Mutating a nanobody against a Fipvunavirus DUF1573 protein

The target, a DUF1573 domain-containing protein from Fipvunavirus, or possibly one domain of it: MENWINKVLKVGNIRQNKILPLSFVATPYIKEITLIVPGCGCTTCEYDDKKRMLNVVFKTGNIPNHIIGNQEFSKIITVVYKDGSQDELFINGIKLRE

The starting nanobody: QVQLVETGGGLVQPGGSLKLSCAASGSTSNIIVMGWYRQAPGKQRELVATMSYNGQTASEDSVKGRFTISRDNAKNTVYLQMNSLKPEDTAVYYCNAPSGYRRRASYWGQGTQVTVSS

Here is the predicted structure of the unmutated complex.
Amino acid sequence: MENWINKVLKVGNIRQNKILPLSFVATPYIKEITLIVPGCGCTTCEYDDKKRMLNVVFKTGNIPNHIIGNQEFSKIITVVYKDGSQDELFINGIKLRE
Amino acid sequence: QVQLVETGGGLVQPGGSLKLSCAASGSTSNIIVMGWYRQAPGKQRELVATMSYNGQTASEDSVKGRFTISRDNAKNTVYLQMNSLKPEDTAVYYCNAPSGYRRRASYWGQGTQVTVSS
């Protein structure tokens, strides 16, 4: 049984230095969650057990000066379950300099 | 590949203390969570305590206040301090580290026996 409806959010092109609210939707078969671990400080997460939604605030931040042009990104959120298994959720897109 | 090695188990009297260690070796750069599980004979393996690389923790209600999980990131080692031990804590204690994207299976140690008996 799958824990999540979709594990990948493709957000397309988004400007640097923006704040993007996102949600991942859990199935009714979601295992008991013990930890939700974002891979960077650029995301904050709150699981709504009643709605079965992981609500995420994603901050795109700057494109580093040494990178020419736009920057592809893939941000990972790891969900750890009580049985010791995990899922990885992804926020993928292209961060625009302009 | 990651190898997990538990140490610190043994026989103690009720009310006693033990400290378990789990050292991770191998390709450890992608380990973001390490934790402890236990299994008594004839029972299912159950969570004891788990800790993320950024210090978030979770533990079972039955051990809260008695067991403390801690971590030494420089050594890729997680510890379980077990105080006020009870006979019901008797089990094999396993270290666990979930694997990253390309490896869906968790890594498990071989286990260390903890026996709490008079």
């Amino acid at each position: 049984m799958e824990n999540w409806i979709n594990k990948v959010l493709k957000v397309g092109n988004i400007r640097q230095n923006k704040i993007l609210p996102l949600s991942f939707v859990a199935t009714p078969y979601i295992k008991e969650i013990t930890l939700i671990v974002p891979g960077c400080g650029c995301t904050t997460c709150e699981y709504d057990d009643k709605k079965r939604m992981l609500n995420v605030v994603f901050k795109t931040g700057n494109i580093p000066n040494h990178i020419i042009g736009n920057q592809e990104f893939s941000k990972i959120i790891t969900v750890v379950y009580k049985d010791g298994s995990q899922d990885e959720l992804f926020i993928n897109g292209i961060k625009l300099r302009e | 590949q990651v190898q997990l090695v538990e140490t610190g188990g043994g026989l103690v009297q009720p009310g006693g203390s033990l400290k378990l260690s789990c050292a991770a070796s191998g390709s450890t750069s992608n380990i973001i969570v390490m934790g402890w599980y236990r299994q008594a004979p004839g029972k299912q393996r159950e969570l004891v305590a788990t800790m993320s690389y950024n210090g978030q923790t979770a533990s079972e209600d039955s051990v809260k206040g008695r067991f403390t999980i801690s971590r030494d990131n420089a050594k890729n080692t997680v510890y379980l301090q077990m105080n006020s031990l009870k006979p019901e804590d008797t089990a094999v204690y396993y270290c666990n580290a979930p694997s990253g994207y390309r490896r869906r299976a968790s890594y498990w140690g071989q286990g260390t026996q903890v026996t709490v008996s008079s």

Residues are numbered sequentially along each chain, not by an antibody scheme. All structures and binding effects here are predictions rather than measurements, and they may be mistaken.

The site lies mostly on target strands, at T34 to P38, T78, V80, Y81, G84 to E88 and F90, with K7, G39, K82 and D83 in loops. It offers nonpolar side chains, exposed backbone and several charges. The nanobody meets it with all three CDRs and with framework residues Y37, L47 and E60. Each candidate is made from the current lead, initially the starting nanobody, and is compared with it.

1. S99V mutates a CDR3 serine whose backbone forms a hydrogen bond with target Q86. The candidate is inferior by the score and is set aside. No reliable bound pose emerges, so the contacts cannot say why. Valine keeps the backbone groups that such a bond needs.

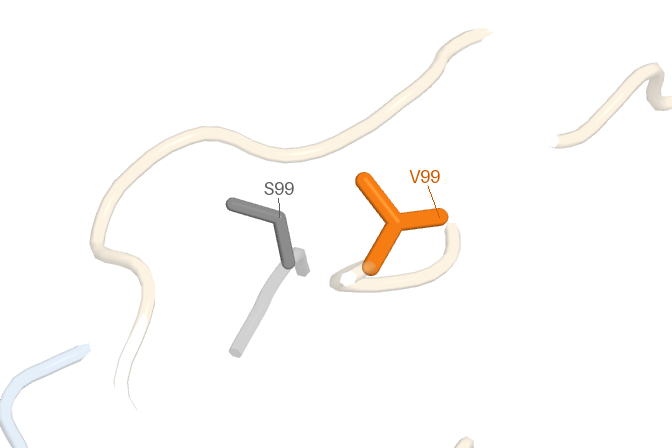
S99V, with no target residue near enough to draw; close-ups show the old side chain in gray, the new one in orange and target residues in blue. In every panel, a dashed line is a polar contact in that particular model; only those that persist from model to model count as bonds in the text.

2. S106V replaces a CDR3 serine that hydrogen-bonds to the backbone of target G84. The score finds the two designs about equal, and the current lead stays. V106 only grazes target G84 and S85. Binder N96 gains a bond to the G84 backbone and binder A58 reaches target L35, while binder Y101 leaves target F90. These gains and losses may cancel.

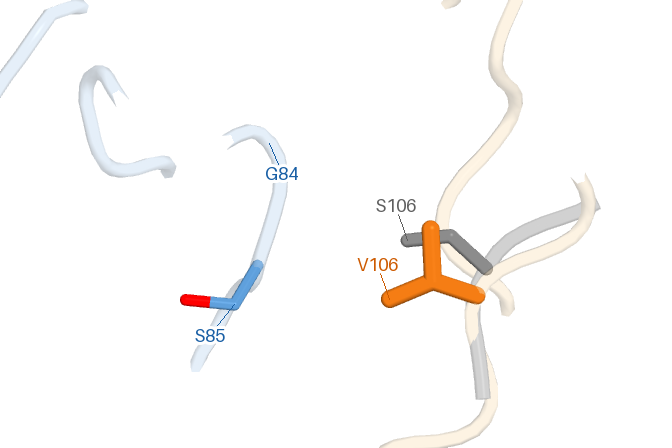
S106V beside target G84 and S85.

3. N54H+S99P changes a CDR2 asparagine that brushes target V37, along with the serine bonded to target Q86. By the score the pair is inferior, and it is dropped. The complex cannot be modelled with confidence. Proline lacks an amide hydrogen and restricts the backbone, which could disturb CDR3, but the effects of the two mutations cannot be separated.

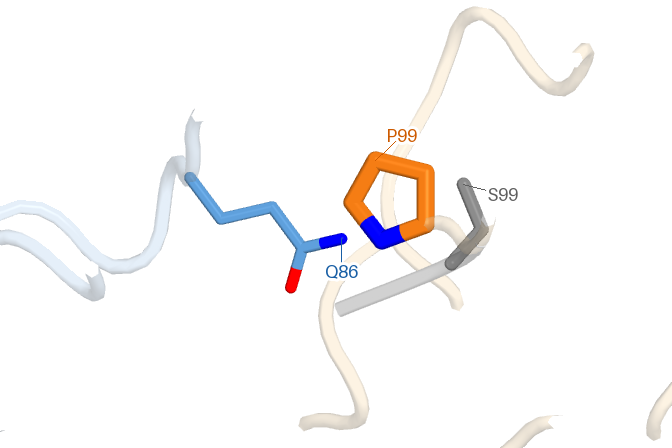
S99P near target Q86.

4. S52A+S99V alters a CDR2 serine lying against target V37 and the CDR3 serine bonded to target Q86. This candidate is superior by the score and becomes the current lead. A52 and V99 both keep those contacts. Binder Y53 adds a hydrogen bond to the backbone of target G39, and binder A58 meets target L35. Candidate 1 differs only in retaining S52, so alanine helps when V99 is present, plausibly because a methyl group suits nonpolar V37 better than a hydroxyl does. Whether V99 improves on serine here is unknown.

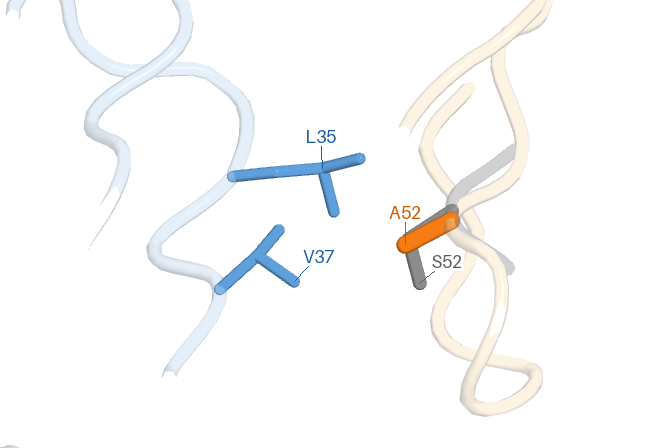
S52A with target L35 and V37.

5. S106V returns in the new background, where the serine makes only a glancing contact with target G84. The score rates it superior, and it is carried forward. V106 now rests against target S85. The serine had already lost its hydrogen bond, so valine probably adds contact at little cost, whereas in candidate 2 it had a bond to give up. A mutation's value can depend on the rest of the design.

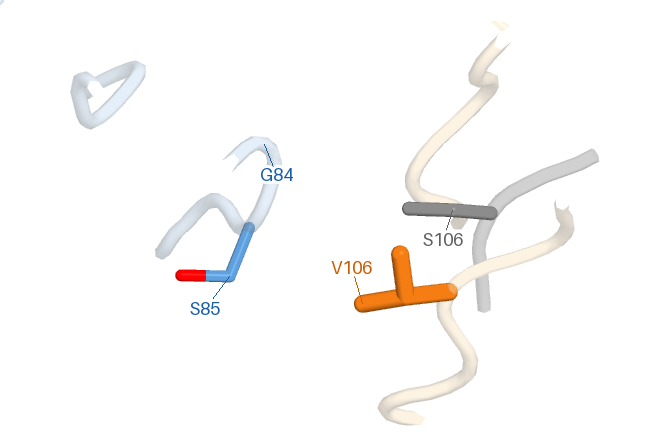
S106V next to target G84 and S85.

6. I32V removes one carbon from a CDR1 side chain that sits on target V37 and T78. The result is superior by the score and takes over as the current lead. Valine keeps both contacts, and binder R104 gains a hydrogen bond to the backbone of target Q86. The shorter side chain may let the loops settle more comfortably against the strands.

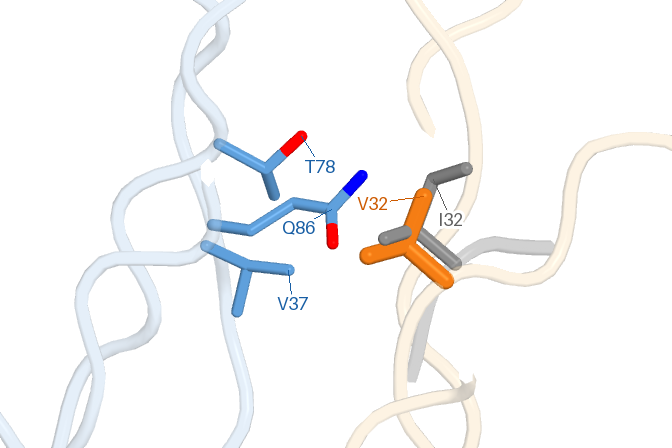
I32V with target V37, T78 and Q86.

7. Y53F+P98I involves two loops. In CDR2, Y53 lies on target V37 and hydrogen-bonds to the backbone of target P38 and G39; in CDR3, P98 covers target G84, S85 and Q86. The candidate is far inferior by the score and is discarded. F53 still touches V37 but, lacking the hydroxyl, makes neither bond. I98 contacts target V80 and Q86, while binder V33 leaves V80 and binder Y37 loses its bonds to the backbone of target K82 and G84. New contacts by binder L47 and R104 evidently do not compensate. Either mutation, or both, could be responsible.

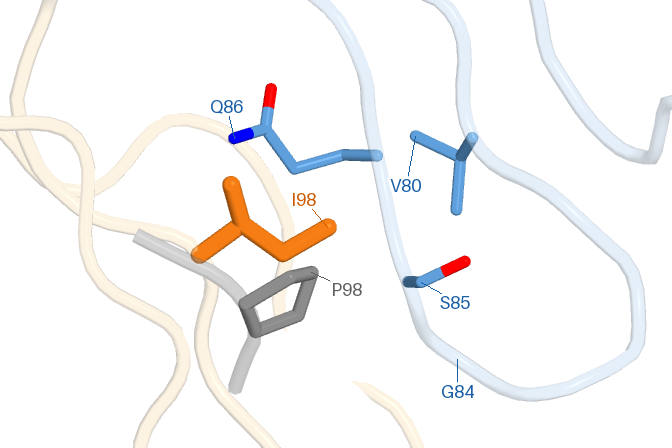
P98I among target V80, G84, S85 and Q86.

8. V99T puts a hydroxyl in place of one methyl group on a residue that by now scarcely touches target Q86. Threonine proves inferior by the score, so valine remains. The contact at position 99 is as faint as before, but binder R104 loses its bond to the Q86 backbone. Any effect is probably indirect, acting through the shape of CDR3.

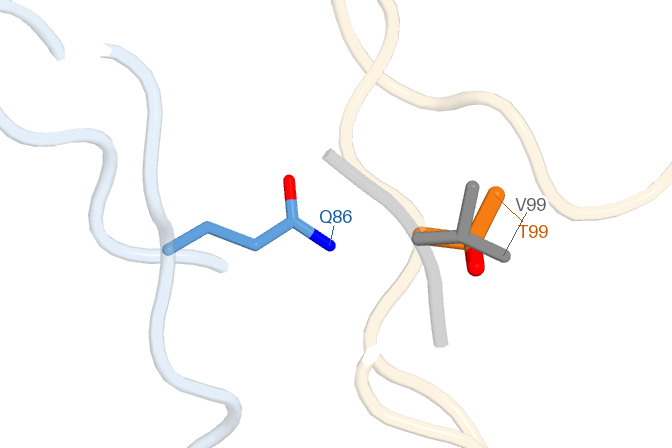
V99T near target Q86.

9. V99A+Y101R changes that same valine at the edge of target Q86, plus a CDR3 tyrosine that leans on target F90 and bonds through its backbone to target E88. The score places this candidate far below the current lead, which is retained. A99 still skims Q86, and R101 keeps only a trace of contact with E88, forming no salt bridge. Binder N96 and P98 lose packing around target G84, and binder R103 comes near the like-charged target K7. Losing the tyrosine's contacts is a plausible cause, although V99A may contribute.

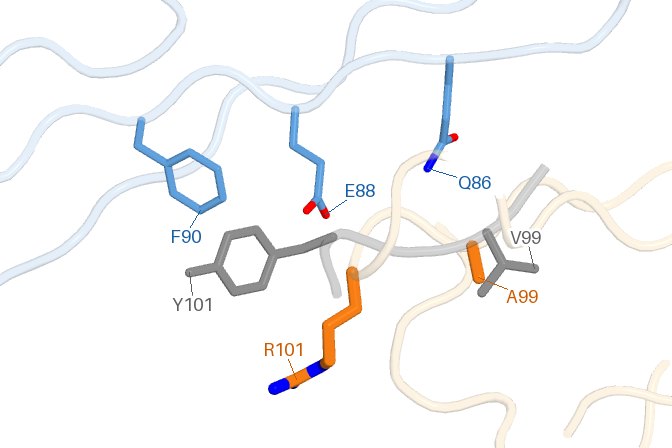
Y101R and V99A with target Q86, E88 and F90.

10. N96L replaces a CDR3 asparagine that both presses on target G84 and hydrogen-bonds to its backbone. Leucine is inferior by a wide margin in the score and is not kept. It hardly reaches G84; binder Y37 and P98 also lose their packing there, and binder T50 separates from target L35. Glycine leaves its backbone exposed, which likely favors an amide partner over a side chain of similar size that cannot form hydrogen bonds.

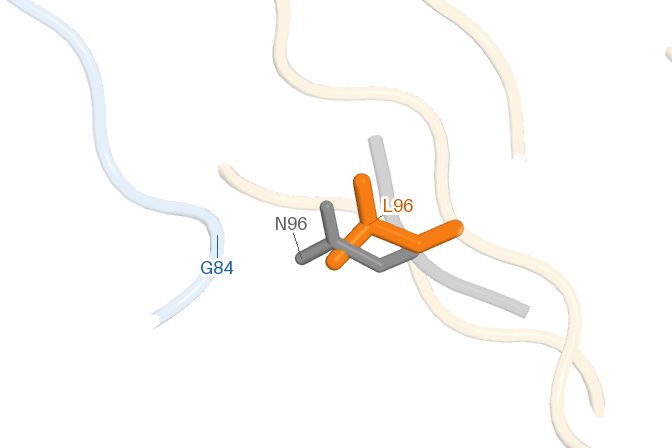
N96L beside target G84.

11. V106R places a long, charged side chain where valine rests on target S85. By the score it is far inferior, and V106 stays. No dependable pose is found, leaving no contacts to interpret. Serine and valine are both accommodated here, so arginine may simply be too large.

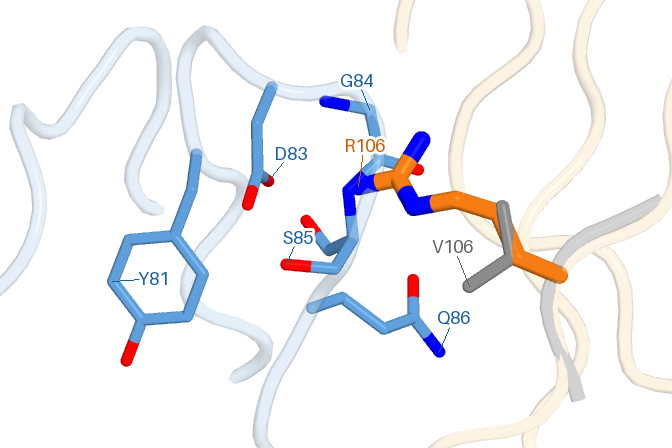
V106R, laid onto the earlier design's pose, with target Y81, D83, G84, S85 and Q86.

12. V33I adds one carbon to a CDR1 valine seated on target V80. The candidate comes out far inferior by the score and is abandoned. Its placement on the target is uncertain, so the cause can only be guessed. Since the chemistry hardly changes, a lack of room is the simplest explanation.

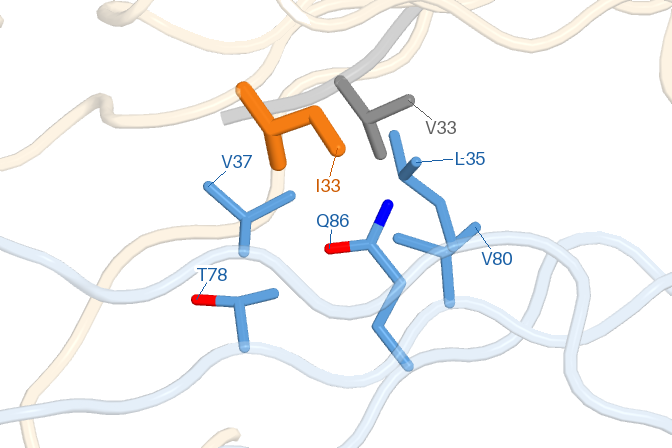
V33I among target L35, V37, T78, V80 and Q86.

13. P98A removes the CDR3 proline ring that spans target G84, S85 and Q86. The score marks it as far inferior, and the current lead stands. A98 retains only Q86. Binder V99, Y101 and V106 gain contacts, but binder T50 leaves target L35 and binder Y37 loses its bonds to the backbone of target K82 and G84. Those bonds also vanish in candidate 7, with the larger isoleucine at 98, suggesting that proline's shape and rigidity help hold this region in place.

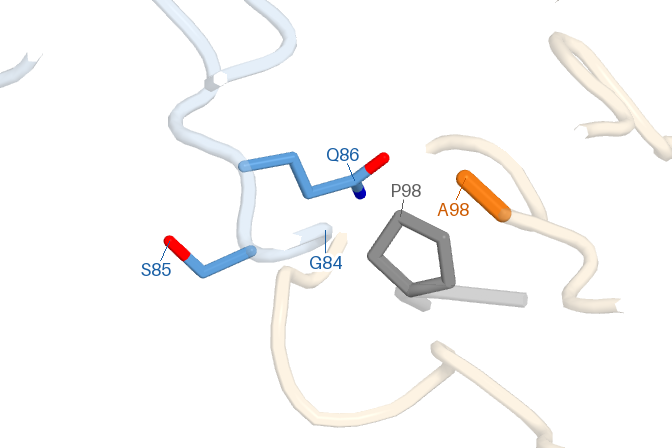
P98A against target G84, S85 and Q86.

14. Y101M mutates the tyrosine that contacts target F90 and makes a backbone bond with target E88. Methionine is inferior by the score, so tyrosine is kept. M101 still lies on F90, but the E88 bond is gone, as it is with arginine in candidate 9. The aromatic ring may brace against F90 in a way that aligns the binder's backbone for that bond.

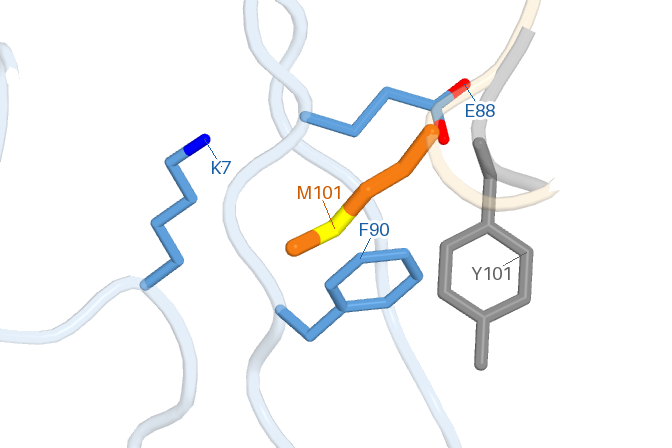
Y101M with target K7, E88 and F90.

15. A58M lengthens a CDR2 side chain that touches target L35. The score judges the candidate inferior, and it goes no further. M58 contacts target T34 as well as L35, so the contacts alone do not account for the result. The cost of ordering a flexible side chain may outweigh the added packing.

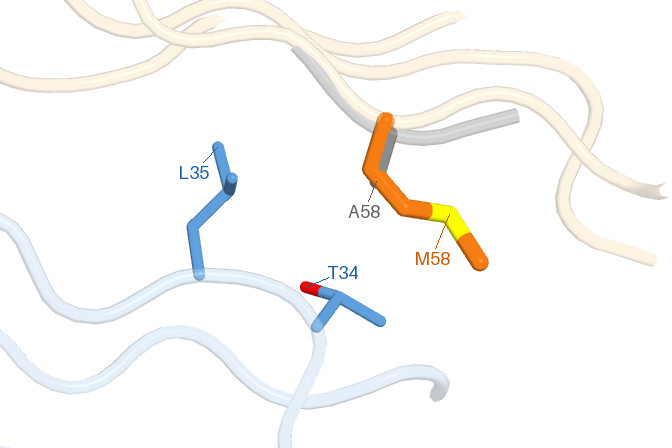
A58M alongside target T34 and L35.

16. T57F swaps a CDR2 threonine in slight contact with target L35 for an aromatic residue. This candidate is superior by the score and becomes the current lead. F57 makes equally slight contact with L35, so the interface offers no clear explanation. The ring might instead steady the nanobody's own structure.

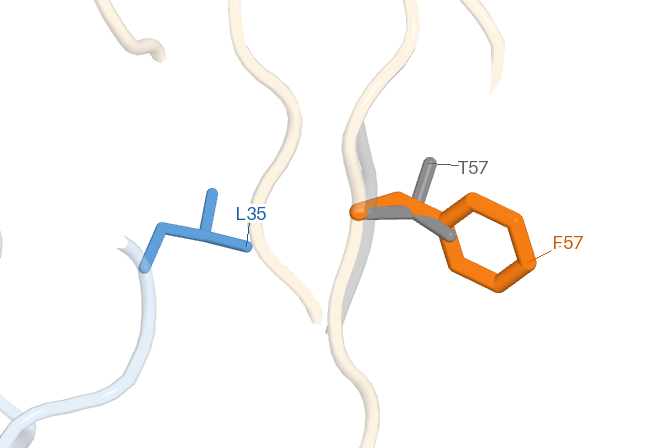
T57F near target L35.

The best design overall is candidate 16, which carries I32V+S52A+T57F+S99V+S106V. It is far superior to the starting nanobody by the score, and its interface is predicted with confidence.

Its sequence: QVQLVETGGGLVQPGGSLKLSCAASGSTSNIVVMGWYRQAPGKQRELVATMAYNGQFASEDSVKGRFTISRDNAKNTVYLQMNSLKPEDTAVYYCNAPVGYRRRAVYWGQGTQVTVSS

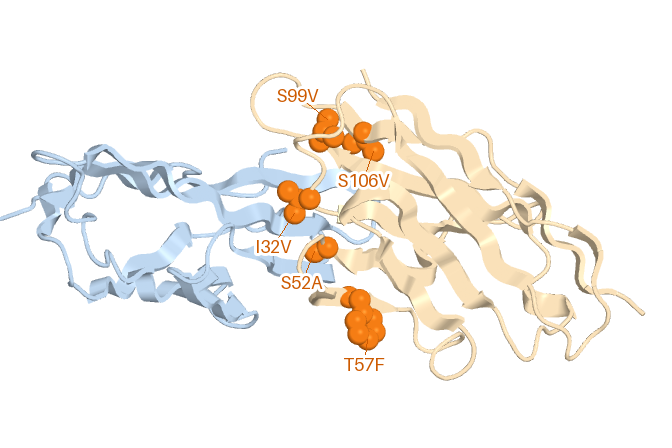
The final complex, with the target in pale blue, the binder in pale orange and the side chains that differ from the start as orange spheres.

Over target L35, V37, T78 and V80, the predictions favor compact, mostly nonpolar side chains: binder V32, V33, A52 and A58, with T50 alongside. Extra bulk at binder 33 or 58 is disfavored. Phenylalanine is preferred to threonine at binder 57, although it makes little direct contact.

The target's exposed backbone calls for hydrogen-bonding partners. Binder Y37 serves target K82 and G84, binder N96 also serves G84, and binder Y53 and Q56 serve target P38 and I36. Of these, only N96 is tested alone, and the predictions strongly prefer it to leucine. Binder E60 and R104, both untested, add modelled salt bridges to target K82 and D87, though R104 remains near the positive charge of target K7.

Along target G84 to F90, the predictions favor proline at binder 98, valine over threonine at 99, tyrosine at 101 and valine at 106. They argue against replacing that proline or tyrosine, or placing arginine at 106. For better predicted binding, this target appears to want small, closely fitted side chains that leave the hydrogen bonds to its backbone intact.